The target is an NADPH-dependent FMN reductase from Tessaracoccus.

Target sequence: MALKLIVTSTRDSRVGDAIAQRIAPAIAEGAGREVEVLDLVDVNLPLSLEPQMPSLGNYQHATTKAWAETVASADGFVFLTPEYNGFFTAAAKNAVDTVYAEWGGKPAAIVGYGFAGANRAVPMLAQLLTNVNLEVAESSVQMPFGEALGEEGLDIDALVAPHIDALRALGAQLA

Starting binder, a nanobody (VHH), numbered sequentially along the chain: QVQLQESGGGLVQAGGSLRLSCAASGNTYSIDALGWYRQAPGKEREFVAAIDRAGSAIYADSVKGRFTISRDNAKNTVYLQMNSLKPEDTAVYYCASDLVKYWGQGTQVTVSS

Structure prediction before any mutation:
């Protein structure tokens, strides 16, 4: 069983996929287990068409059932989020909303990034994850762009480097 | 595509004030935040301030209390009010979006002693 690092950004110009590749090793090292990157672009969840509330567990659609199996197979989660309009992403909301019981009792953590390190999106996402009975780590890692954002774009190594110890500690909380 | 256009740079005496503008045009619907960076000759580019669509702002420590970032969502324009300017504020100021590939061309601010 592995931890799932969920890439929640889906815009064409996103950087979340590159960030995930760079942070996953540090999280895995801290957790003492493998981290699988799970990109919501690839998962491609529709807005839910389920006729009943997910909390009832009566999933009808194949996409819902496949997502349920994916979530059920994880020992814990790291959500990687930018801040869109002061909030976490619509894709993250949809992924959490699509299933219910499969989240419960598992550890979760959040890594935020952006000009302010997603300082508003992170606590709001923590609230959402708590509402589906995830055990959310007390501390998050927030990576403000700072000097990592340069003329040629975002330097992923420079963005992540100051946070490597915190990412290892975050991984240890999910062990 | 998004285009960012800075304006308002110039020469000012120490202690003076200057207001920079960054107008965003094109497909701006996906831009949540706009920010300012600056680069003095021979120095690394540094973060100055950023503001999101809701008006929440952050500042580098070096400019807190002297600079104010604001935004007019109707005009897709962000402003940097720079007060109590010091010679060390001399730099080219660049506007950037949270969509990391969009930068302005820069506007020169020169603060004379």
């Amino acid at each position: 069983m592995a931890l799932k690092l969920i890439v929640t950004s889906t815009r064409d110009s996103r950087v979340g996929d590159a960030i995930a590749q760079r942070i996953a090793p540090a999280i895995a090292e801290g957790a003492g287990r493998e981290v699988e990157v799970l990109d919501l672009v690839d998962v491609n969840l529709p807005l839910s068409l389920e006729p009943q509330m997910p909390s009832l567990g009566n999933y009808q659609h194949a996409t819902t059932k496949a997502w349920a199996e994916t979530v059920a197979s994880a020992d814990g989660f790291v959500f990687l989020t930018p801040e869109y309009n002061g909030f976490f992403t619509a894709a993250a909301k949809n992924a959490v909303d699509t299933v219910y019981a499969e989240w419960g009792g598992k550890p979760a953590a959040i890594v935020g990034y952006g000009f302010a390190g997603a300082n508003r999106a992170v606590p709001m996402l923590a609230q959402l994850l708590t509402n589906v009975n995830l055990e959310v780590a007390e501390s998050s890692v927030q990576m403000p762009f700072g000097e990592a954002l340069g003329e040629e774009g975002l330097d992923i190594d420079a963005l992540v480097a100051p946070h490597i110890d915190a990412l290892r500690a975050l991984g240890a909380q999910l062990a | 595509q998004v285009q960012l256009q800075e304006s308002g740079g110039g020469l000012v005496q120490a202690g003076g004030s200057l207001r920079l503008s960054c107008a965003a045009s094109g497909n701006t619907y996906s831009i949540d935040a706009l920010g300012w960076y600056r680069q003095a000759p021979g120095k690394e580019r540094e973060f100055v301030a950023a503001i999101d669509r809701a008006g929440s702002a952050i500042y580098a420590d070096s400019v807190k209390g002297r600079f104010t970032i604001s935004r007019d969502n109707a005009k897709n324009t962000v402003y940097l009010q720079m007060n109590s300017l010091k010679p060390e504020d001399t730099a080219v100021y660049y506007c950037a979006s949270d969509l990391v590939k969009y930068w302005g061309q820069g506007t020169q601010v020169t603060v004379s002693s």

All structures and changes in binding described here were predicted by computation, and none was measured.

## Design 1: CDR1 and CDR2

Ser30Ala + Ser56Tyr changed two serines of the starting binder. Ser30 made a backbone hydrogen bond to the target's Arg11, and Ser56 grazed the target's Arg120. Scoring the pair suggested poorer binding, so the starting binder remained the running best. The variant could not be placed reliably on the target, leaving the cause unclear and neither substitution individually to blame.

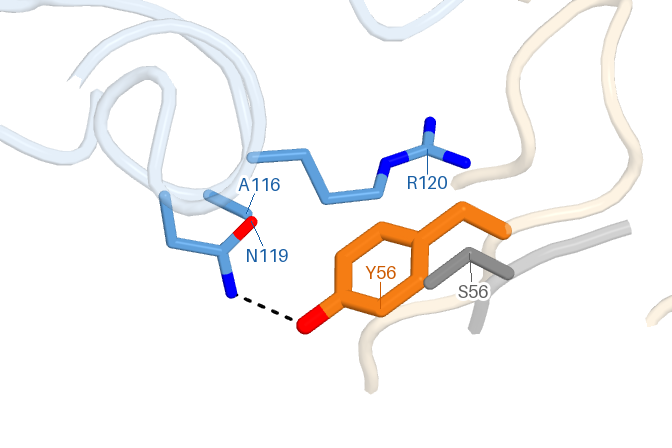
Ser56Tyr near Ala116, Asn119 and Arg120, with the old side chain gray, the new one orange and the target's residues blue. Throughout, dashed lines are the polar contacts of just the one model drawn; the discussion ignores those that don't recur across predictions.

## Design 2: two alanines

Ala33Leu + Ala96Trp enlarged two small side chains. Ala33 in CDR1 rested against the target's Phe115, while Ala96 in CDR3 lightly touched Phe115 and Leu149. With both made, the binder was predicted to bind worse, and they were dropped. No dependable binding geometry emerged. Larger hydrophobic groups help only where there is room, and these may have crowded Phe115.

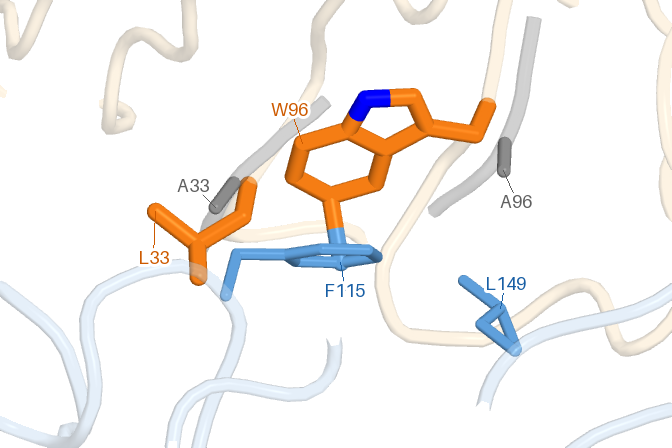
Ala96Trp and Ala33Leu with the target's Phe115 and Leu149.

## Design 3: two aspartates and a serine

Asp32Lys + Asp52Gly + Ser56Ala altered polar residues in CDR1 and CDR2. Asp32 lay against the target's Asn85 and hydrogen-bonded to its backbone. Asp52 formed a salt bridge with the target's Arg120, close to the like-charged Glu83, and Ser56 brushed Arg120.

This variant was a weaker predicted binder than the running best and was set aside. Its position on the target was uncertain. Giving up the aspartates' polar bonds may have cost more than relieving repulsion from Glu83 could repay.

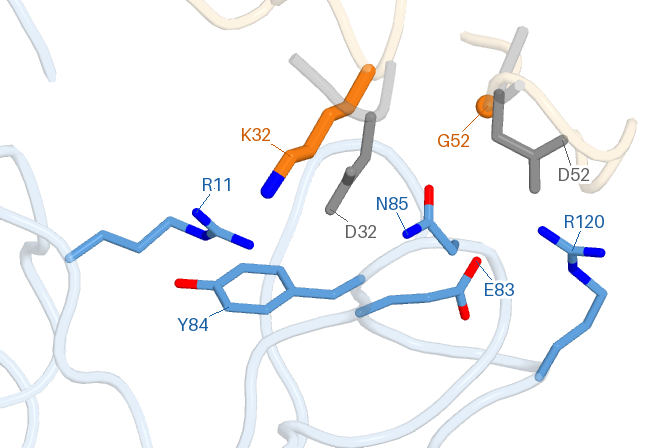
Asp32Lys and Asp52Gly among the target's Arg11, Glu83, Tyr84, Asn85 and Arg120.

## Design 4: positions 34, 35 and 56

Leu34Ile + Gly35Leu + Ser56Lys replaced two CDR1 residues at the edge of the target's Phe115, along with the serine beside its Arg120. The predicted effect was affinity-reducing, and the running best stood. No trustworthy complex was obtained. Leucine adds bulk where glycine had no side chain, and lysine puts positive charge near an arginine, so either could have hurt.

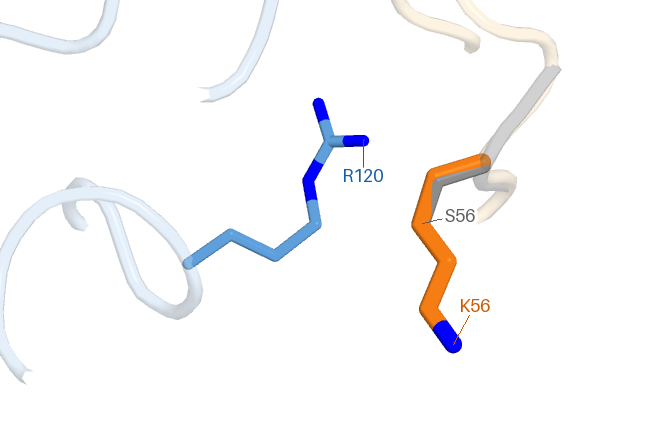
Ser56Lys beside the target's Arg120, with the variant laid onto the earlier design's pose.

## Design 5: CDR2 and CDR3

Ala50Leu + Asp98Tyr changed two residues that contacted the target's Phe115. Asp98 also formed a salt bridge with the target's Arg11. Evaluating the pair suggested poorer binding, and it was not kept. The model did not settle on a clear arrangement. Crowding around Phe115 and loss of the negative charge were both plausible causes.

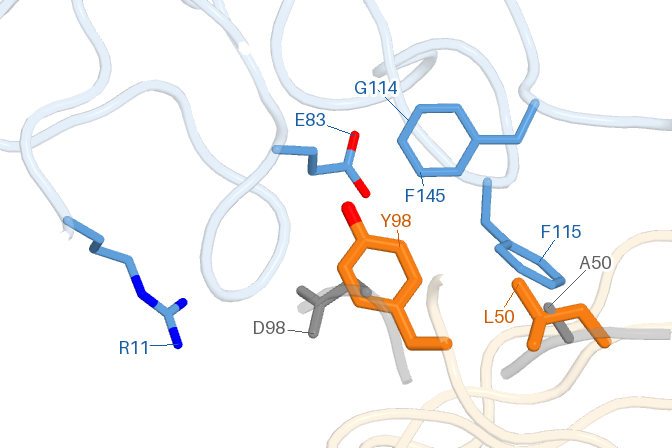
Asp98Tyr and Ala50Leu with the target's Arg11, Glu83, Gly114, Phe115 and Phe145.

## Design 6: histidine at 56

Ser56His was a single substitution at the CDR2 serine that only just reached the target's Arg120. With it, the binder was expected to bind better, and this design became the running best. His56 packed against Arg120. A flat ring can lie along an arginine side chain, probably providing contact that serine was too short to make.

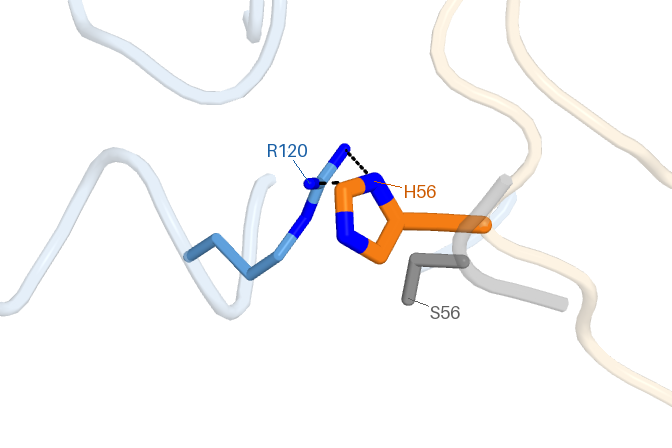
Ser56His next to the target's Arg120.

## Design 7: tyrosine at 56

His56Tyr exchanged the ring resting on the target's Arg120 for a larger one. The variant was predicted to be a weaker binder than the running best, so His56 stayed. Its placement was unreliable, and the contacts offered no explanation. Tyrosine can pair well with arginine, but that general preference was not enough in this sequence.

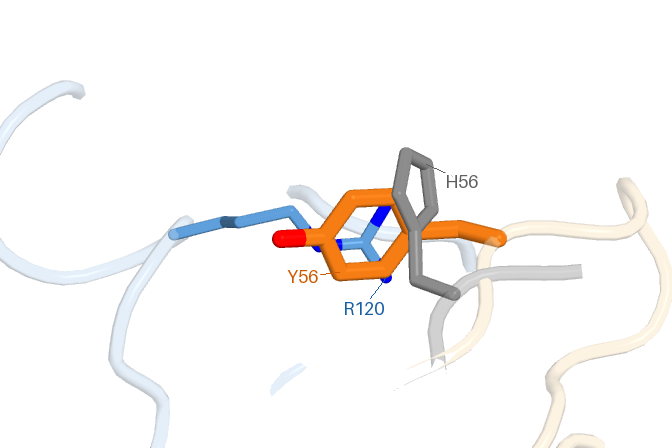
His56Tyr next to the target's Arg120.

## Design 8: position 100

Val100Ala trimmed a CDR3 residue that sat against the target's Phe145, Leu149 and Leu154. The computed effect was affinity-reducing, and valine was retained. The complex was too uncertain to show new contacts. With CDR3 as it then stood, the loop may have relied on valine to cover this hydrophobic patch.

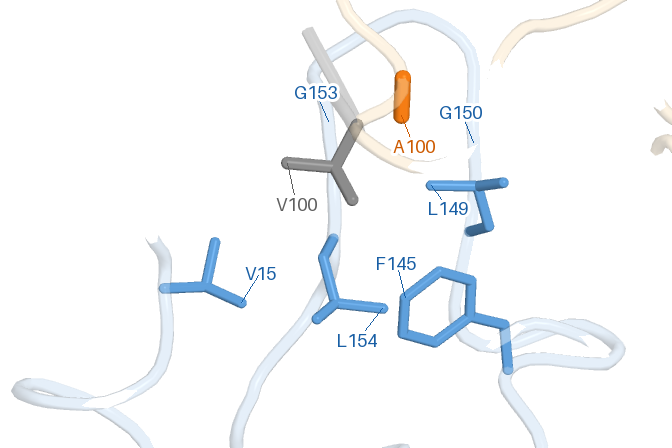
Val100Ala amid the target's Val15, Phe145, Leu149, Gly150, Gly153 and Leu154.

## Design 9: position 30

Ser30Arg lengthened a CDR1 residue that, in the running best, made only glancing contact with the target's Arg11. Scoring it suggested essentially unchanged binding, and it was not carried forward. Arg30 made a backbone hydrogen bond to Arg11 and a salt bridge with the target's Asp12. Charged groups give up favorable contact with water when they pair, which may explain why the new bonds brought no clear gain.

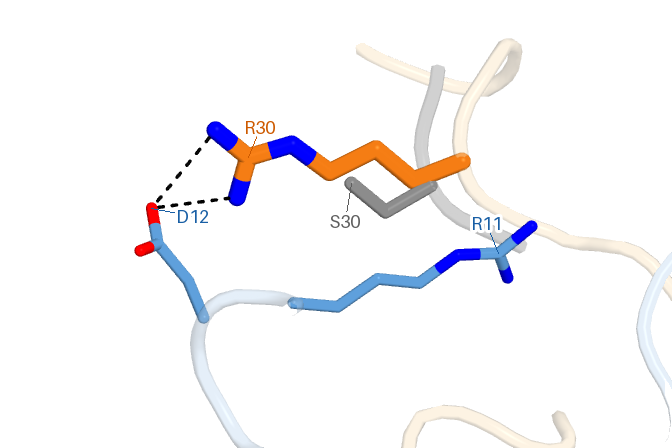
Ser30Arg with the target's Arg11 and Asp12.

## Design 10: position 97

Ser97Met put a long hydrophobic side chain at a CDR3 position that skimmed the target's Phe115 and Leu149. Once it was made, the binder was predicted to bind worse, so serine stayed. No reliable bound structure was found, and the contacts did not reveal why. Methionine might have disturbed the loop itself.

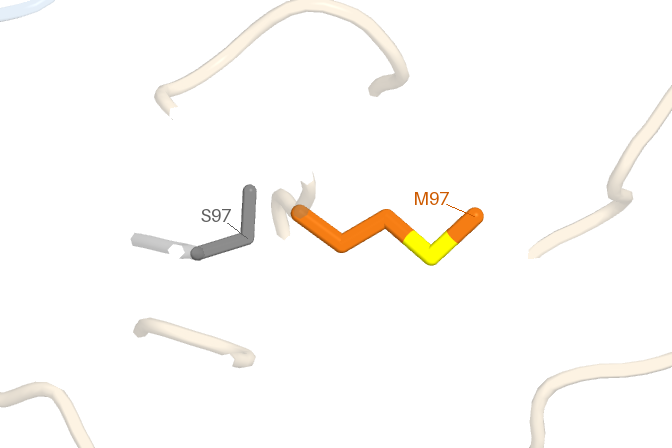
Ser97Met, with no target residue close enough to be drawn.

## Design 11: positions 33 and 98

Ala33Met + Asp98Trp enlarged two residues that both leaned on the target's Phe115. This variant was a far weaker predicted binder than the running best and was discarded. It had no well-defined position on the target. As in designs 2 and 5, added bulk around Phe115 was a likely problem, though neither substitution was tested alone.

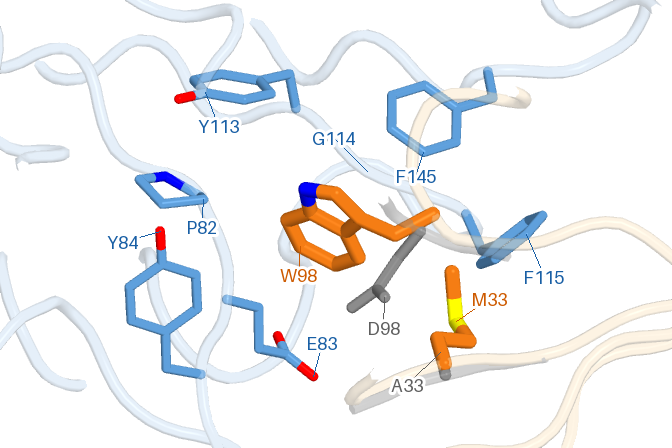
Asp98Trp and Ala33Met near the target's Glu83, Tyr84, Tyr113, Phe115 and Phe145, with the variant laid onto the earlier design's pose.

## Design 12: positions 56, 98 and 99

His56Tyr + Asp98Glu + Leu99Tyr combined changes in CDR2 and CDR3. His56 lay against the target's Arg120, Asp98 against its Phe115, and Leu99 barely reached its Ser13. The prediction was strongly affinity-enhancing, and all three substitutions entered the running best.

Tyr56 contacted Arg120 and the target's Asn119, hydrogen-bonding to the latter. Glu98 fitted against Gly114, Phe115 and Phe145 and hydrogen-bonded to the Phe115 backbone, while Tyr99 met Val15, Tyr84, Tyr113 and Phe145. The binder's Phe47 gained contact with Phe115, and its Val100 left the hydrophobic patch.

CDR3 appeared to have reseated, with longer side chains at 98 and 99 taking over contact with Phe145. No single substitution could be credited, but since His56Tyr alone had lowered predicted binding, its effect likely depended on the others or was outweighed by them.

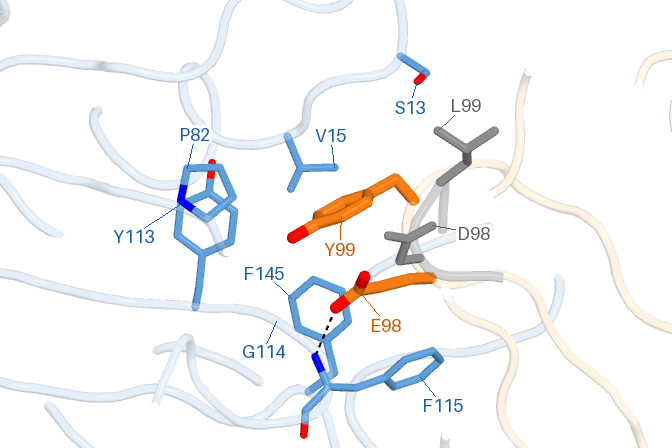
Leu99Tyr and Asp98Glu with the target's Ser13, Val15, Pro82, Tyr113, Gly114, Phe115 and Phe145.

## Design 13: positions 100 and 101

Val100Gly + Lys101Gly removed two adjacent CDR3 side chains. Val100 now rested on the target's Ser13, and Lys101 lay along its Glu152 and Gly153, hydrogen-bonding to the Glu152 backbone. Assessing the pair suggested much better binding, and it became the running best.

Gly100 only brushed Ser13, Gly101 made no lasting contact, and Tyr99 lost its packing against Val15 and Tyr113. The contacts therefore did not explain the gain. Glycine permits unusual backbone angles and may have eased strain in the loop. Unlike in design 8, valine had already left the hydrophobic patch, so removing it probably cost less.

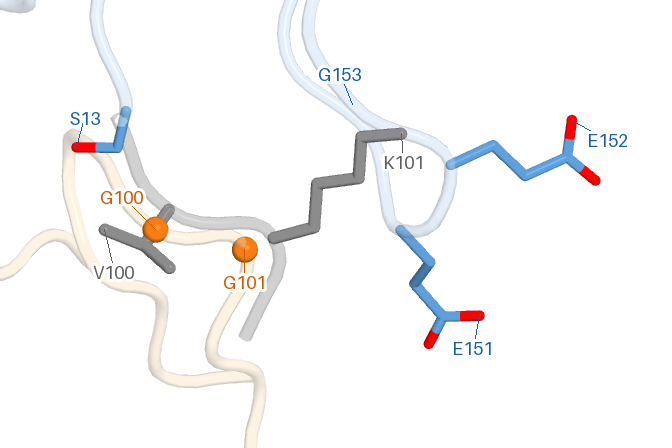
Lys101Gly and Val100Gly near the target's Ser13, Glu151, Glu152 and Gly153.

## Design 14: position 98

Glu98Asp shortened the side chain that touched the target's Phe115 and Phe145 and hydrogen-bonded to the Phe115 backbone. With this substitution, the binder was expected to bind far worse, and Glu98 was kept. Asp98 still touched Phe115 but lost both the hydrogen bond and Phe145. Because the charge was unchanged, the comparison pointed to reach: glutamate's extra methylene group apparently let it span this site.

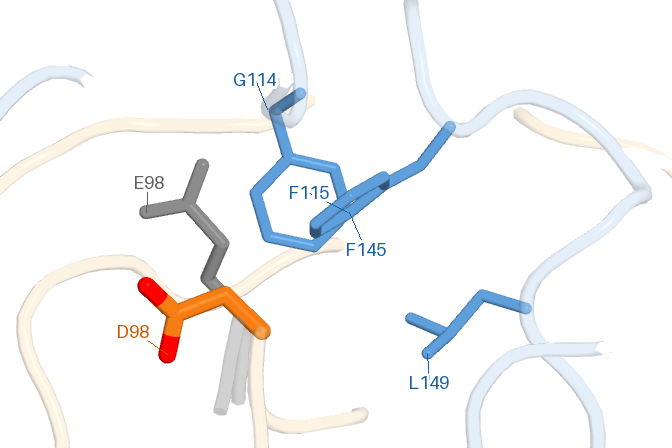
Glu98Asp with the target's Gly114, Phe115, Phe145 and Leu149.

## Design 15: positions 33, 97 and 99

Ala33Val + Ser97Pro + Tyr99Leu spanned CDR1 and CDR3. Ala33 contacted the target's Phe115, Ser97 grazed Phe115 and Leu149, and Tyr99 sat against Phe145. The variant was modelled as a much weaker binder than the running best and was dropped.

Each new residue kept the same partners, although the binder's Tyr37 no longer packed against the target's Gly146. That small change hardly explained so large a loss. Valine's branching, proline's rigid backbone or the missing aromatic ring could each have worsened the fit.

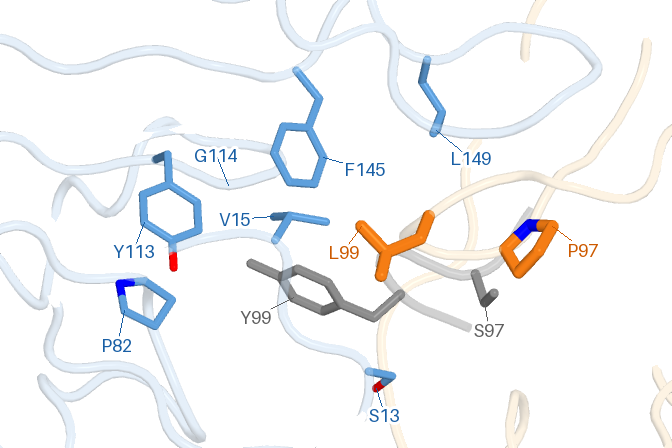
Tyr99Leu and Ser97Pro with the target's Ser13, Val15, Pro82, Tyr113, Gly114, Phe145 and Leu149.

## Design 16: position 99

Tyr99Ile changed only the CDR3 residue whose ring met the target's Phe145. The predicted effect was strongly affinity-reducing, so tyrosine stayed. Ile99 lost Phe145 and made only faint contact with the target's Arg11 and Ser13. Leucine had reached Phe145 in design 15, which also fared badly, so tyrosine's broad aromatic surface may have mattered more than simply touching that residue.

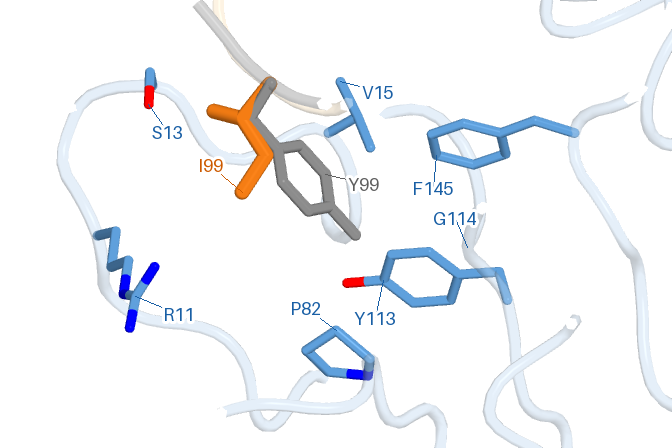
Tyr99Ile among the target's Arg11, Ser13, Val15, Pro82, Tyr113, Gly114 and Phe145.

## Design 17: position 58

Ile58Gly removed a CDR2 side chain that covered the target's Phe115 and Ala116. Scoring it suggested much poorer binding, and Ile58 was retained. Gly58 had no persistent contact, and the binder shifted on the target. Its Asp52 lost the salt bridge with Arg120, Tyr56 lost the hydrogen bond to Asn119, and Phe47 lost a backbone hydrogen bond to Glu147. Isoleucine probably served as a hydrophobic brace that kept these polar pairs aligned.

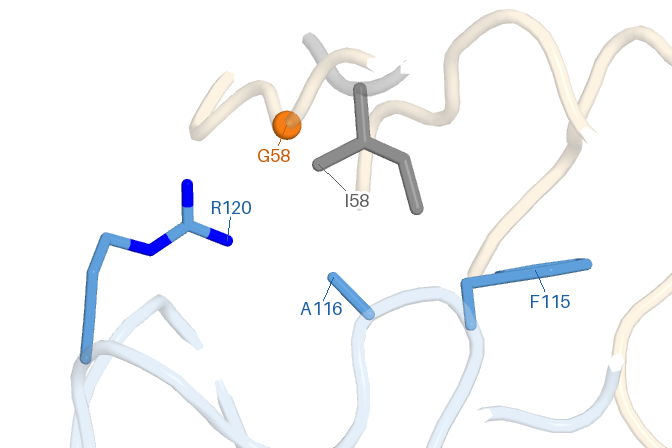
Ile58Gly with the target's Phe115, Ala116 and Arg120.

## Design 18: positions 34, 35 and 50

Leu34Ile + Gly35Ala + Ala50Gly reshaped the surface facing the target's Phe115, which Leu34 and Gly35 touched lightly and Ala50 more fully. With these made, the binder was predicted to bind far worse, and the running best was unchanged.

Ile34 remained marginal, Ala35 pressed against Phe115 and Gly50 lost contact, while Tyr99 regained the target's Val15. The binder's Tyr37 and Phe47 both came away from Phe115, and Glu98 lost its hydrogen bond to that residue's backbone. Effectively moving a methyl group from position 50 to 35 may have spoiled the pocket holding the ring.

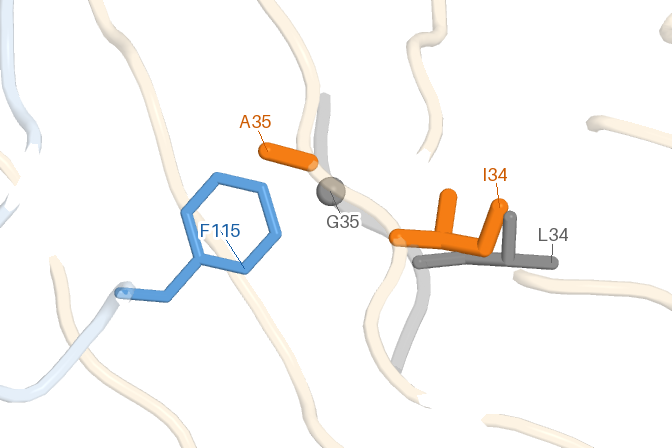
Gly35Ala and Leu34Ile beside the target's Phe115.

## The resulting binder and its target

The best design overall was design 13, carrying Ser56Tyr + Asp98Glu + Leu99Tyr + Val100Gly + Lys101Gly relative to the start. It was predicted to bind far better than the starting binder, with a confidently modelled interface.

Its sequence: QVQLQESGGGLVQAGGSLRLSCAASGNTYSIDALGWYRQAPGKEREFVAAIDRAGYAIYADSVKGRFTISRDNAKNTVYLQMNSLKPEDTAVYYCASEYGGYWGQGTQVTVSS

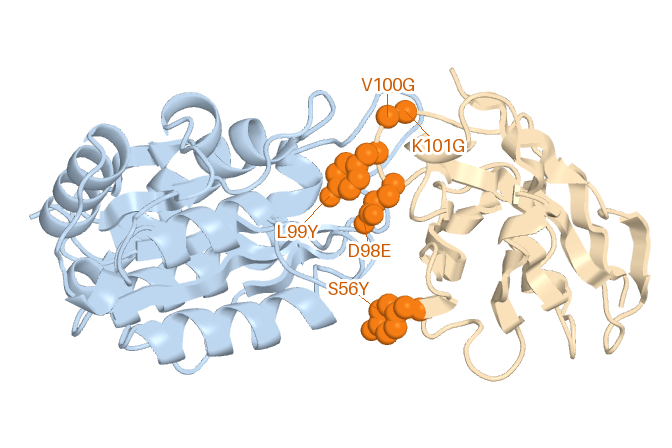
The whole final complex, with the target pale blue, the binder pale orange and side chains that differ from the start as orange spheres.

The predictions favored a close-fitting pocket around the target's Phe115, with the binder's small Ala33 and Ala50 beside the larger hydrophobic Tyr37, Phe47 and Ile58. In CDR3, they favored glutamate at 98, long enough to bond to the Phe115 backbone, and aromatic tyrosine at 99 against Phe145. With those in place, the glycine pair at 100 and 101 was preferred.

Beside the target's helix bearing Asn119 and Arg120, the favored design placed a negative charge at 52 and a ring at 56, where tyrosine succeeded only alongside the CDR3 changes. The framework residues Tyr37, Arg45, Phe47 and Trp103 held the target's loop from Gly146 to Glu151 through packing and backbone hydrogen bonds, although none was varied.

The predictions argued against combinations adding bulk at 33, 35, 50 or 96, and against methionine at 97, aspartate at 98, isoleucine at 99 and glycine at 58. An extra salt bridge from position 30 offered no clear benefit. Above all, they favored side chains of the right length and shape around the target's Phe115 and Phe145.